The target is a transcription regulator protein from Ralstonia.

Target sequence: MRPRAAMSRRNFTRRFKEWTGTTVGQWLLGQGLAHVQRMLETTRLPIDVIAQHAGLGSAVSLRRHVSRAYHTSPSAYRALFAQT

Starting minibinder sequence: PDMSEIEALFEEVYRTASREAAERLMALIARKGRAVIASGDRAAKEQMRDEVVALLDEYERKAYEAGTPLGRRAEDYFDRVENVIYEVFFKNE

Folding the sequences together gives this model.
């Protein structure tokens, strides 16, 4: 038995943008970057492990997004919270 | 570009936590990275960026997993290496 038809990807993507003001892809990136930010602040996990946990695929991808969003490197960002 | 010298310096920093090795590694990455960027060859730049990041990831993980005072000193030097990689390959993109 075949699965029932679901809302098409294009229709869902269009409605998601209408409802939220952003694309599904941009929303997921924002969630991943928030996760990265939290892990950089609260752990000493290696950057490639953080990238995997945040769903960013690779350390290169993480570094590119952190640079674009926060204008810094992961270790420089971490240093701001290394006060204990 | 040939990554064998860069890889050897990553290993030396990992093995010894030497400031001198870390400074040589940082200088070498900056020199070769800026040269490949100046060449205008975008594919070569991206290849070098990806290879240097892969080495950084490998050695940061090894230093972290060692769980020793030497490993933690190596981690501190790898943070400085990461900042050079950021300046060369990520800051202006």
């Amino acid at each position: 038995m075949r699965p029932r038809a679901a809302m098409s990807r294009r229709n869902f993507t269009r409605r998601f943008k209408e409802w939220t003001g952003t694309t599904v892809g941009q929303w997921l990136l924002g969630q991943g970057l928030a996760h990265v930010q939290r892990m950089l602040e609260t752990t000493r996990l290696p950057i490639d492990v953080i990238a995997q946990h945040a769903g960013l695929g690779s350390a290169v991808s993480l570094r590119r997004h952190v640079s674009r969003a926060y204008h810094t490197s992961p270790s420089a960002y971490r240093a701001l919270f290394a006060q204990t | 570009p040939d990554m064998s010298e860069i890889e050897a310096l990553f290993e030396e920093v990992y093995r010894t936590a030497s400031r001198e090795a870390a400074e040589r590694l940082m200088a070498l990455i900056a020199r070769k990275g800026r040269a490949v960027i100046a060449s205008g060859d975008r594919a070569a730049k991206e290849q070098m960026r990806d290879e240097v990041v892969a080495l950084l990831d490998e050695y940061e993980r090894k230093a972290y997993e060692a769980g020793t005072p030497l490993g933690r000193r190596a981690e501190d030097y790898f943070d400085r290496v990461e900042n050079v990689i950021y300046e060369v390959f990520f800051k202006n993109e």

All structures and binding outcomes here are computed predictions, not measurements.

## Trial 1: position 60

Would tryptophan in place of Glu60 be a step backward for this binder? No, a predicted step forward. This helix 3 position trades a salt bridge with target Arg63 for packing against target Ile47. Covering that nonpolar side chain probably outweighs the lost bridge and some contacts lost by binder Val53 and Glu82. This variant becomes the current lead.

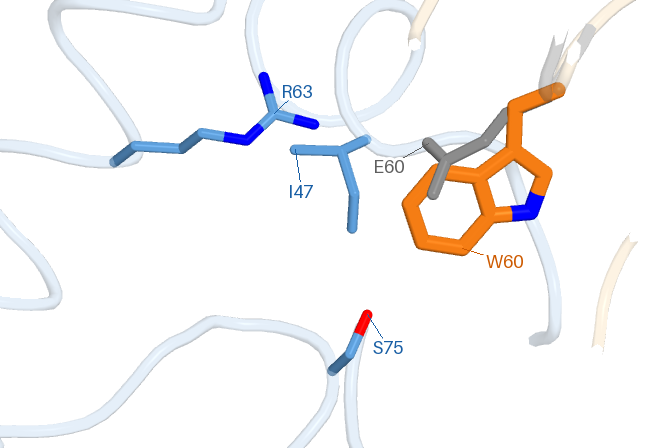
Tryptophan (orange, new) in place of Glu60 (gray, old), with target Ile47, Arg63 and Ser75 (blue). The close-ups each come from a single predicted structure, whose polar contacts are dashed; the text follows the consensus of the predictions, so the two can differ.

## Trial 2: position 49

Is this binder improved by histidine in place of Arg49? It appears not; predicted binding worsens sharply. Arg49, on helix 3, rests against target Val60 despite the like charge of target Arg64 nearby. Histidine yields no reliable complex, perhaps because it lacks arginine's reach.

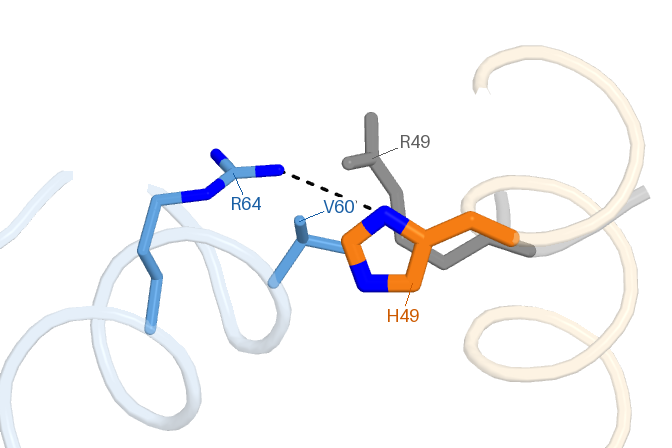
Histidine in place of Arg49, with target Val60 and Arg64.

## Trial 3: position 86

How is the thermodynamic favourability of binding affected by isoleucine in place of Tyr86? It is predicted to fall steeply. From helix 4, tyrosine lies against target Ser67, Thr72 and Ser73 and hydrogen-bonds to the backbone of target His71 and Thr72. Isoleucine has neither ring nor hydroxyl, which may explain why no convincing complex emerges.

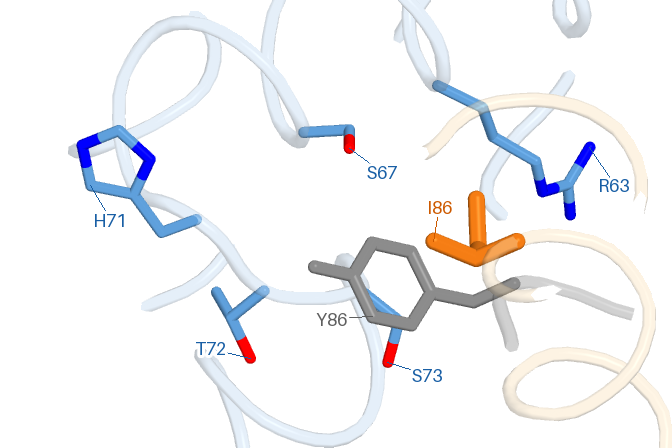
Isoleucine in place of Tyr86, with target Ser67, His71, Thr72 and Ser73.

## Trial 4: position 72

Would alanine in place of Arg72 be a step backward? Yes, modelled binding is far worse. Arg72, on helix 4, touches target Arg44, although both are positive. Alanine should relieve any repulsion, yet the binder's placement becomes uncertain; the contacts do not readily explain this.

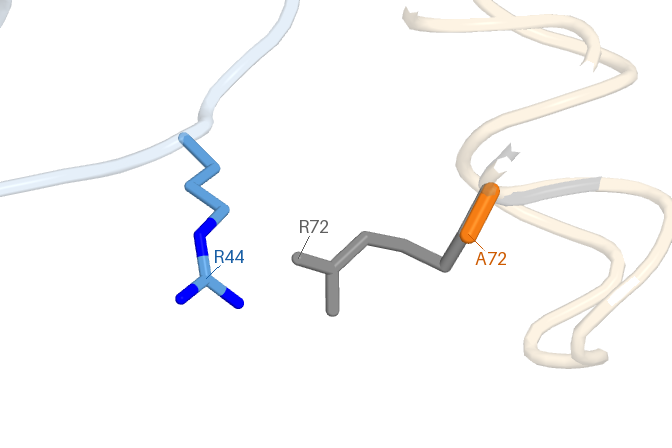
Alanine in place of Arg72, overlaid on the earlier pose, with target Arg44.

## Trial 5: position 90

Is this binder improved by glutamine in place of Phe90? It appears not; computed binding is much weaker. The helix 4 phenylalanine nestles against target Val60, Arg63 and Arg64. Polar glutamine probably suits the valine and the arginines' hydrocarbon stems poorly, and no dependable arrangement is found.

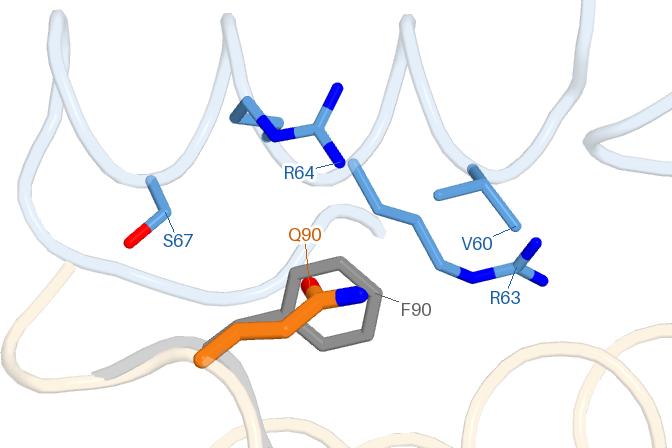
Glutamine in place of Phe90, overlaid on the earlier pose, with target Val60, Arg63, Arg64 and Ser67.

## Trial 6: position 72

How is the favourability of binding affected by tyrosine in place of Arg72? It drops a long way in the prediction. Arginine's contact with target Arg44 gives way to an uncertain complex, so bulk alone seems insufficient here.

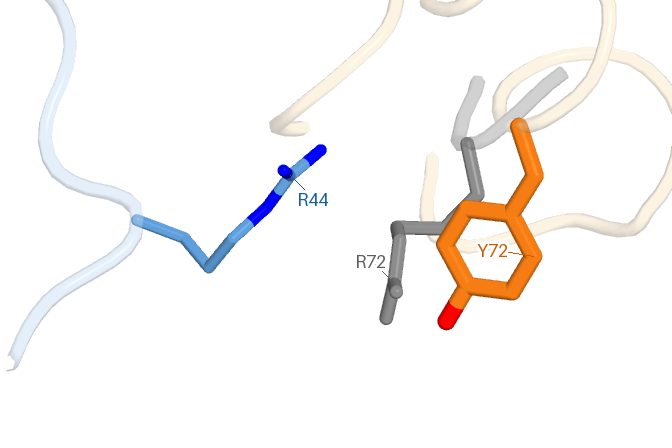
Tyrosine in place of Arg72, with target Arg44.

## Trial 7: position 86

Would aspartate in place of Tyr86 set this binder back? Yes, predicted binding worsens greatly. The binder finds no clear seat, probably because short, charged aspartate can neither cover the target's His71 to Ser73 loop nor reach its backbone as tyrosine does.

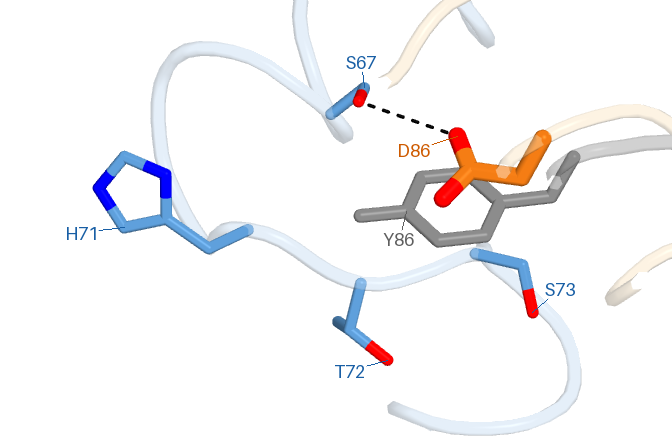
Aspartate in place of Tyr86, with target Ser67, His71, Thr72 and Ser73.

## Trial 8: positions 26 and 82

Is this binder improved by arginine in place of Met26 together with aspartate in place of Glu82? It appears so; predicted binding strengthens. Position 26, on helix 2, has no lasting target contact before or after. On helix 4, the shorter Asp82 loses touch with target Pro74 but keeps the salt bridge to target Arg63 and the hydrogen bonds to target Ser75.

Binder Val53 also regains contact with target Arg63, and binder Tyr86 now presses against target His71. A shorter acid may allow a closer fit, but neither mutation is tested alone. Both enter the current lead.

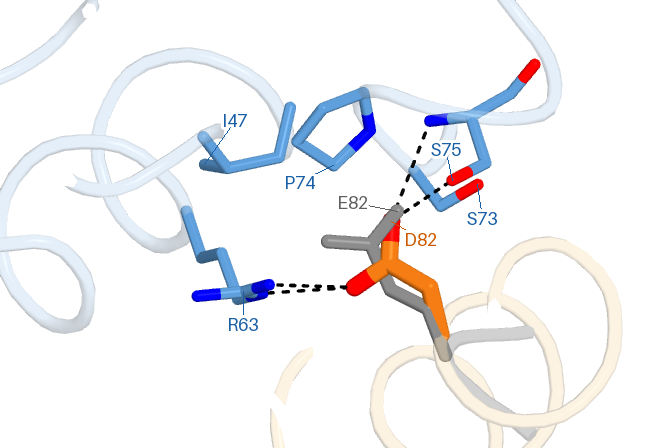
Aspartate in place of Glu82, with target Arg63, Pro74 and Ser75.

## Trial 9: positions 72 and 79

How is the favourability of binding affected by glutamine in place of Arg72 plus histidine in place of Asp79? It is predicted to stay about the same. Gln72 lets go of target Arg44, while His79, on helix 4, touches and hydrogen-bonds to target Ser75 as aspartate does. Arg72 thus seems replaceable in this setting, though the mutations could offset each other. Neither is kept.

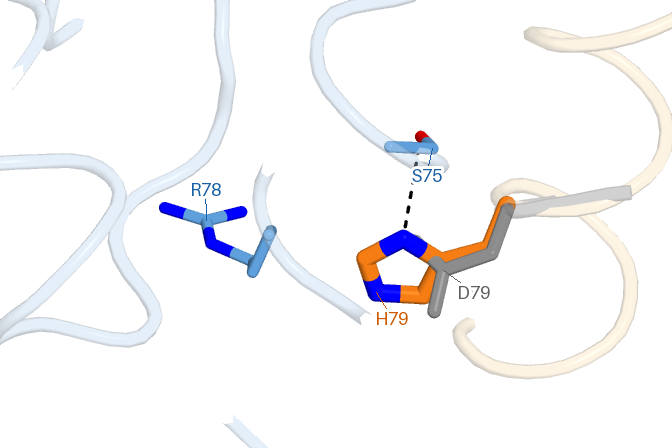
Histidine in place of Asp79, with target Ser75 and Arg78.

## Trial 10: position 90

Would tyrosine in place of Phe90 be a step backward? Yes, modelled binding worsens. The ring still meets target Arg63 and Arg64, but exchanges packing against target Val60 for a hydrogen bond to its backbone. Binder Glu93 also loses a salt bridge with target Arg64. The new bond apparently cannot repay these losses.

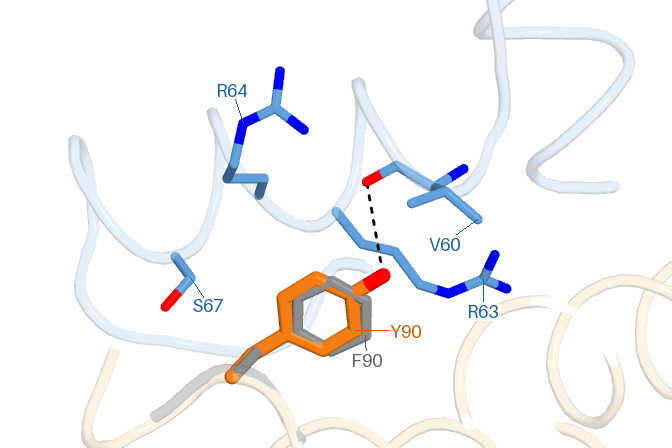
Tyrosine in place of Phe90, with target Val60, Arg63, Arg64 and Ser67.

## Trial 11: position 90

Is this binder improved by valine in place of Phe90? It appears not; expected binding is far poorer. No trustworthy complex results. Valine is nonpolar but probably too small to span target Val60, Arg63 and Arg64 as the ring does.

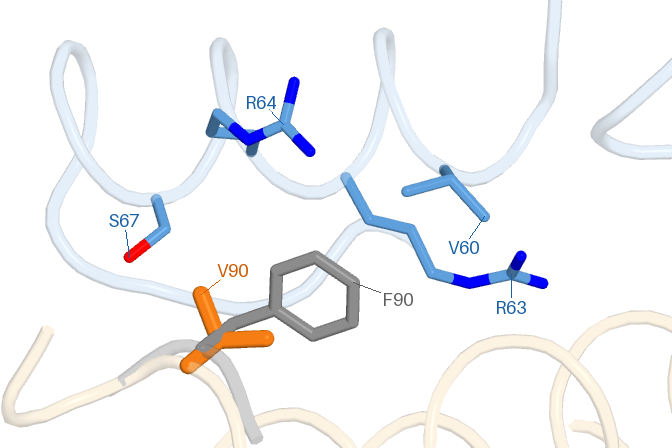
Valine in place of Phe90, with target Val60, Arg63, Arg64 and Ser67.

## Trial 12: position 57

How is the favourability of binding affected by lysine in place of Asp57? It is computed to plunge. Asp57, on helix 3, forms a salt bridge with target Arg63 while sitting against the like-charged target Asp48. Lysine could in principle pair with Asp48, but no clear binding mode appears, suggesting that the Arg63 pairing matters more.

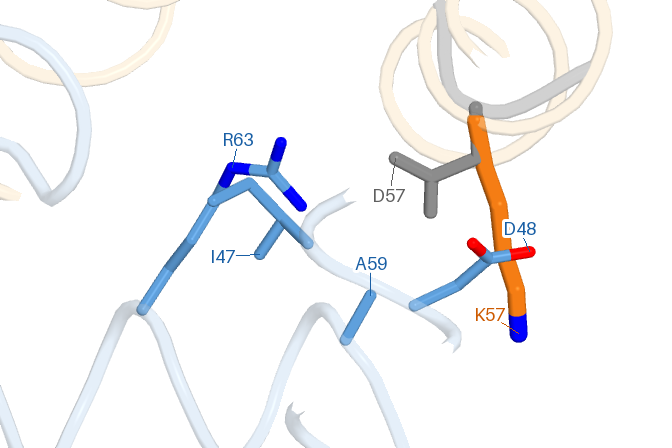
Lysine in place of Asp57, overlaid on the earlier pose, with target Asp48 and Arg63.

## Trial 13: position 57

Would methionine in place of Asp57 set this binder back? Yes, predicted binding is much worse. Even a neutral side chain, with no charge to repel target Asp48 or Arg63, leaves the complex uncertain. This again points to the lost salt bridge.

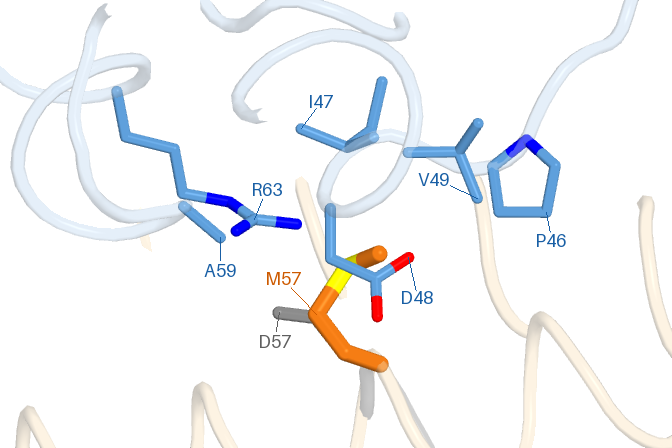
Methionine in place of Asp57, overlaid on the earlier pose, with target Ile47, Asp48 and Arg63.

## Trial 14: position 82

Is this binder improved by isoleucine in place of Asp82? It appears not; modelled binding weakens severely. Isoleucine's side chain can supply neither the salt bridge to target Arg63 nor the hydrogen bonds to target Ser75, a likely reason the binder cannot be placed reliably.

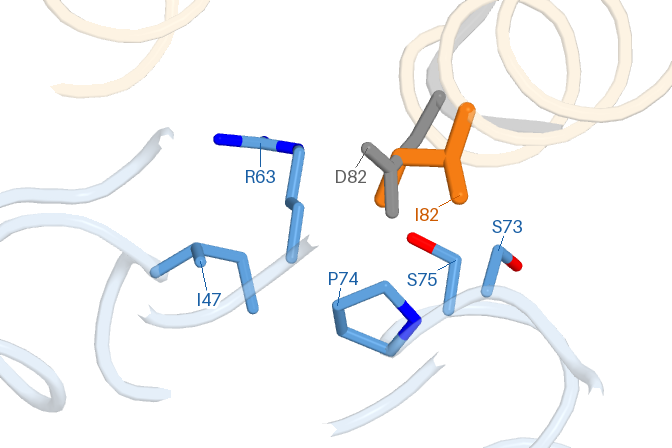
Isoleucine in place of Asp82, overlaid on the earlier pose, with target Arg63, Pro74 and Ser75.

## Trial 15: position 86

How is the favourability of binding affected by methionine in place of Tyr86? It goes down sharply in the prediction. Methionine lies against target Arg63, Ser67, Ser73 and Pro74, but lacks tyrosine's hydrogen bonds to the backbone of target His71 and Thr72. Binder Trp60 also shifts from target Ile47 to Pro46, and binder Tyr64 leaves target Leu45. Packing alone seems inadequate here.

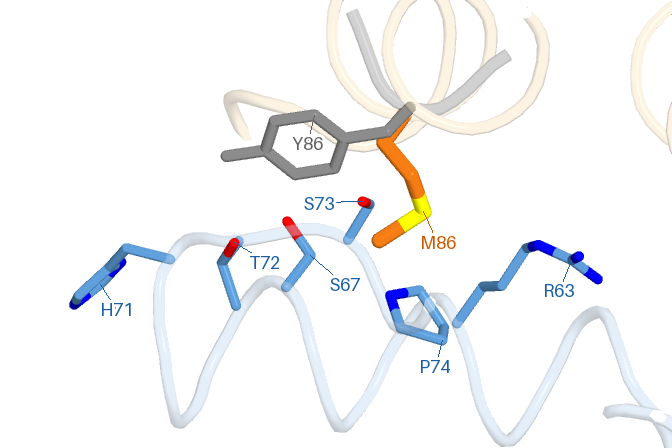
Methionine in place of Tyr86, with target Arg63, Ser67 and His71 to Pro74.

## Trial 16: positions 49 and 75

Would phenylalanine in place of Arg49 with glutamine in place of Glu75 be a step backward? Yes, a large one in predicted binding. Phe49 keeps contact with target Val60 and meets target Arg64 without charge repulsion, while position 75 only grazes target Arg44 either way.

Among other shifts, binder Glu46 gains a salt bridge to target Arg64, but binder Trp60 and Asp57 part from target Ile47 and Asp48, respectively. These mixed changes do not clearly explain the drop, and neither mutation can be blamed alone.

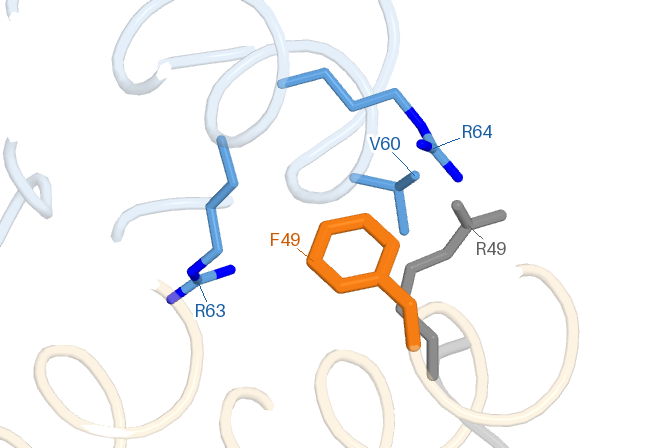
Phenylalanine in place of Arg49, with target Val60, Arg63 and Arg64.

## Trial 17: position 82

Is this binder improved by arginine in place of Asp82? It appears not; computed binding is far weaker. A long, positive side chain replaces the acid paired with target Arg63, probably turning attraction into repulsion, and no credible complex emerges.

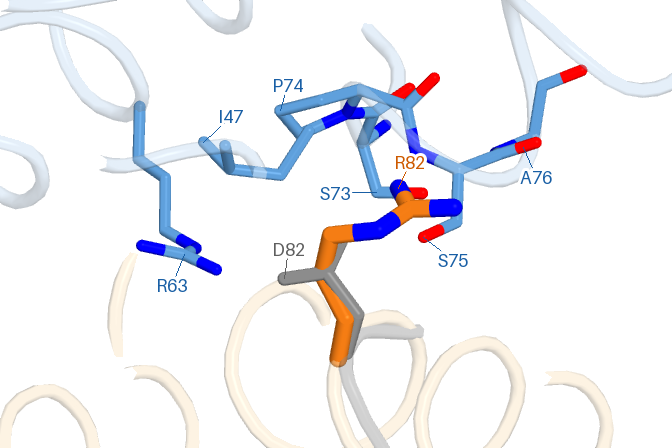
Arginine in place of Asp82, overlaid on the earlier pose, with target Arg63, Pro74 and Ser75.

## Trial 18: position 79

How is the favourability of binding affected by alanine in place of Asp79? It is predicted to go up. Alanine gives up the hydrogen bond to target Ser75 and only brushes it, while binder Trp60 adds contact with target Pro46. Alanine's preference for helices may help, as may avoiding a partly buried polar group. The mutation joins the current lead.

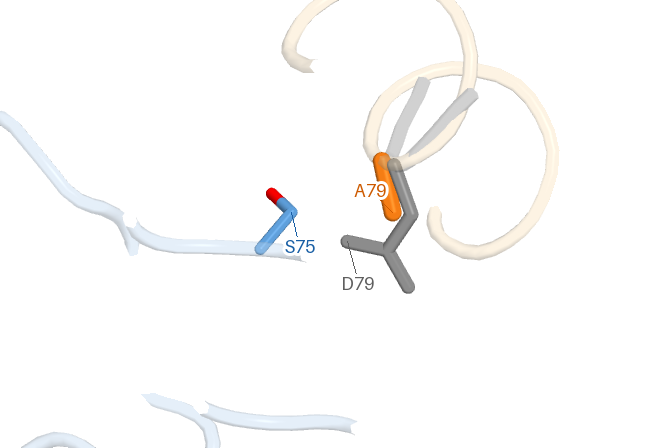
Alanine in place of Asp79, with target Ser75.

## What this target wants

The best design carries Arg26, Trp60, Ala79 and Asp82, and is predicted to bind far better than the starting minibinder.

Final sequence: PDMSEIEALFEEVYRTASREAAERLRALIARKGRAVIASGDRAAKEQMRDEVVALLDEYWRKAYEAGTPLGRRAEDYFARVDNVIYEVFFKNE

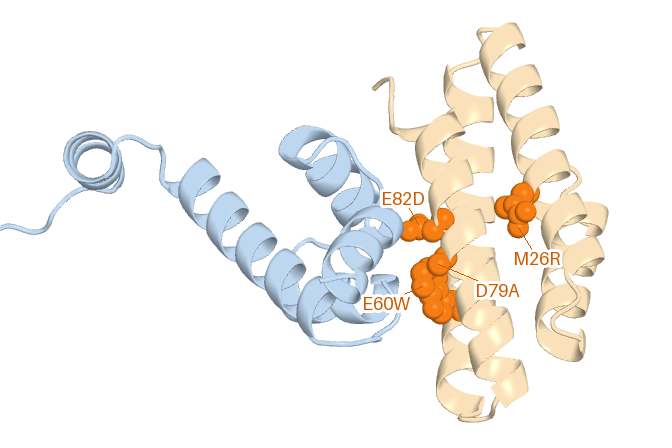
The final complex, with the target pale blue, the binder pale orange and side chains that differ from the start as orange spheres.

The predictions favor an interface carried by binder helices 3 and 4, with acids at positions 57 and 82 pairing with target Arg63. They also favor tryptophan at 60 over target Pro46 and Ile47, tyrosine at 86 bonding to the backbone of target His71 and Thr72, and phenylalanine at 90 across target Val60, Arg63 and Arg64. Small alanine suits binder position 79, and arginine remains the safest choice at 49 and 72, although glutamine at 72 is tolerated alongside His79.

The changes to avoid, by these predictions, are nonpolar or positive replacements for the two acids and loss of the ring at 86 or 90. Nearby like charges need not be removed, and a hydrogen bond appears a poor bargain when it costs the nonpolar packing against target Val60.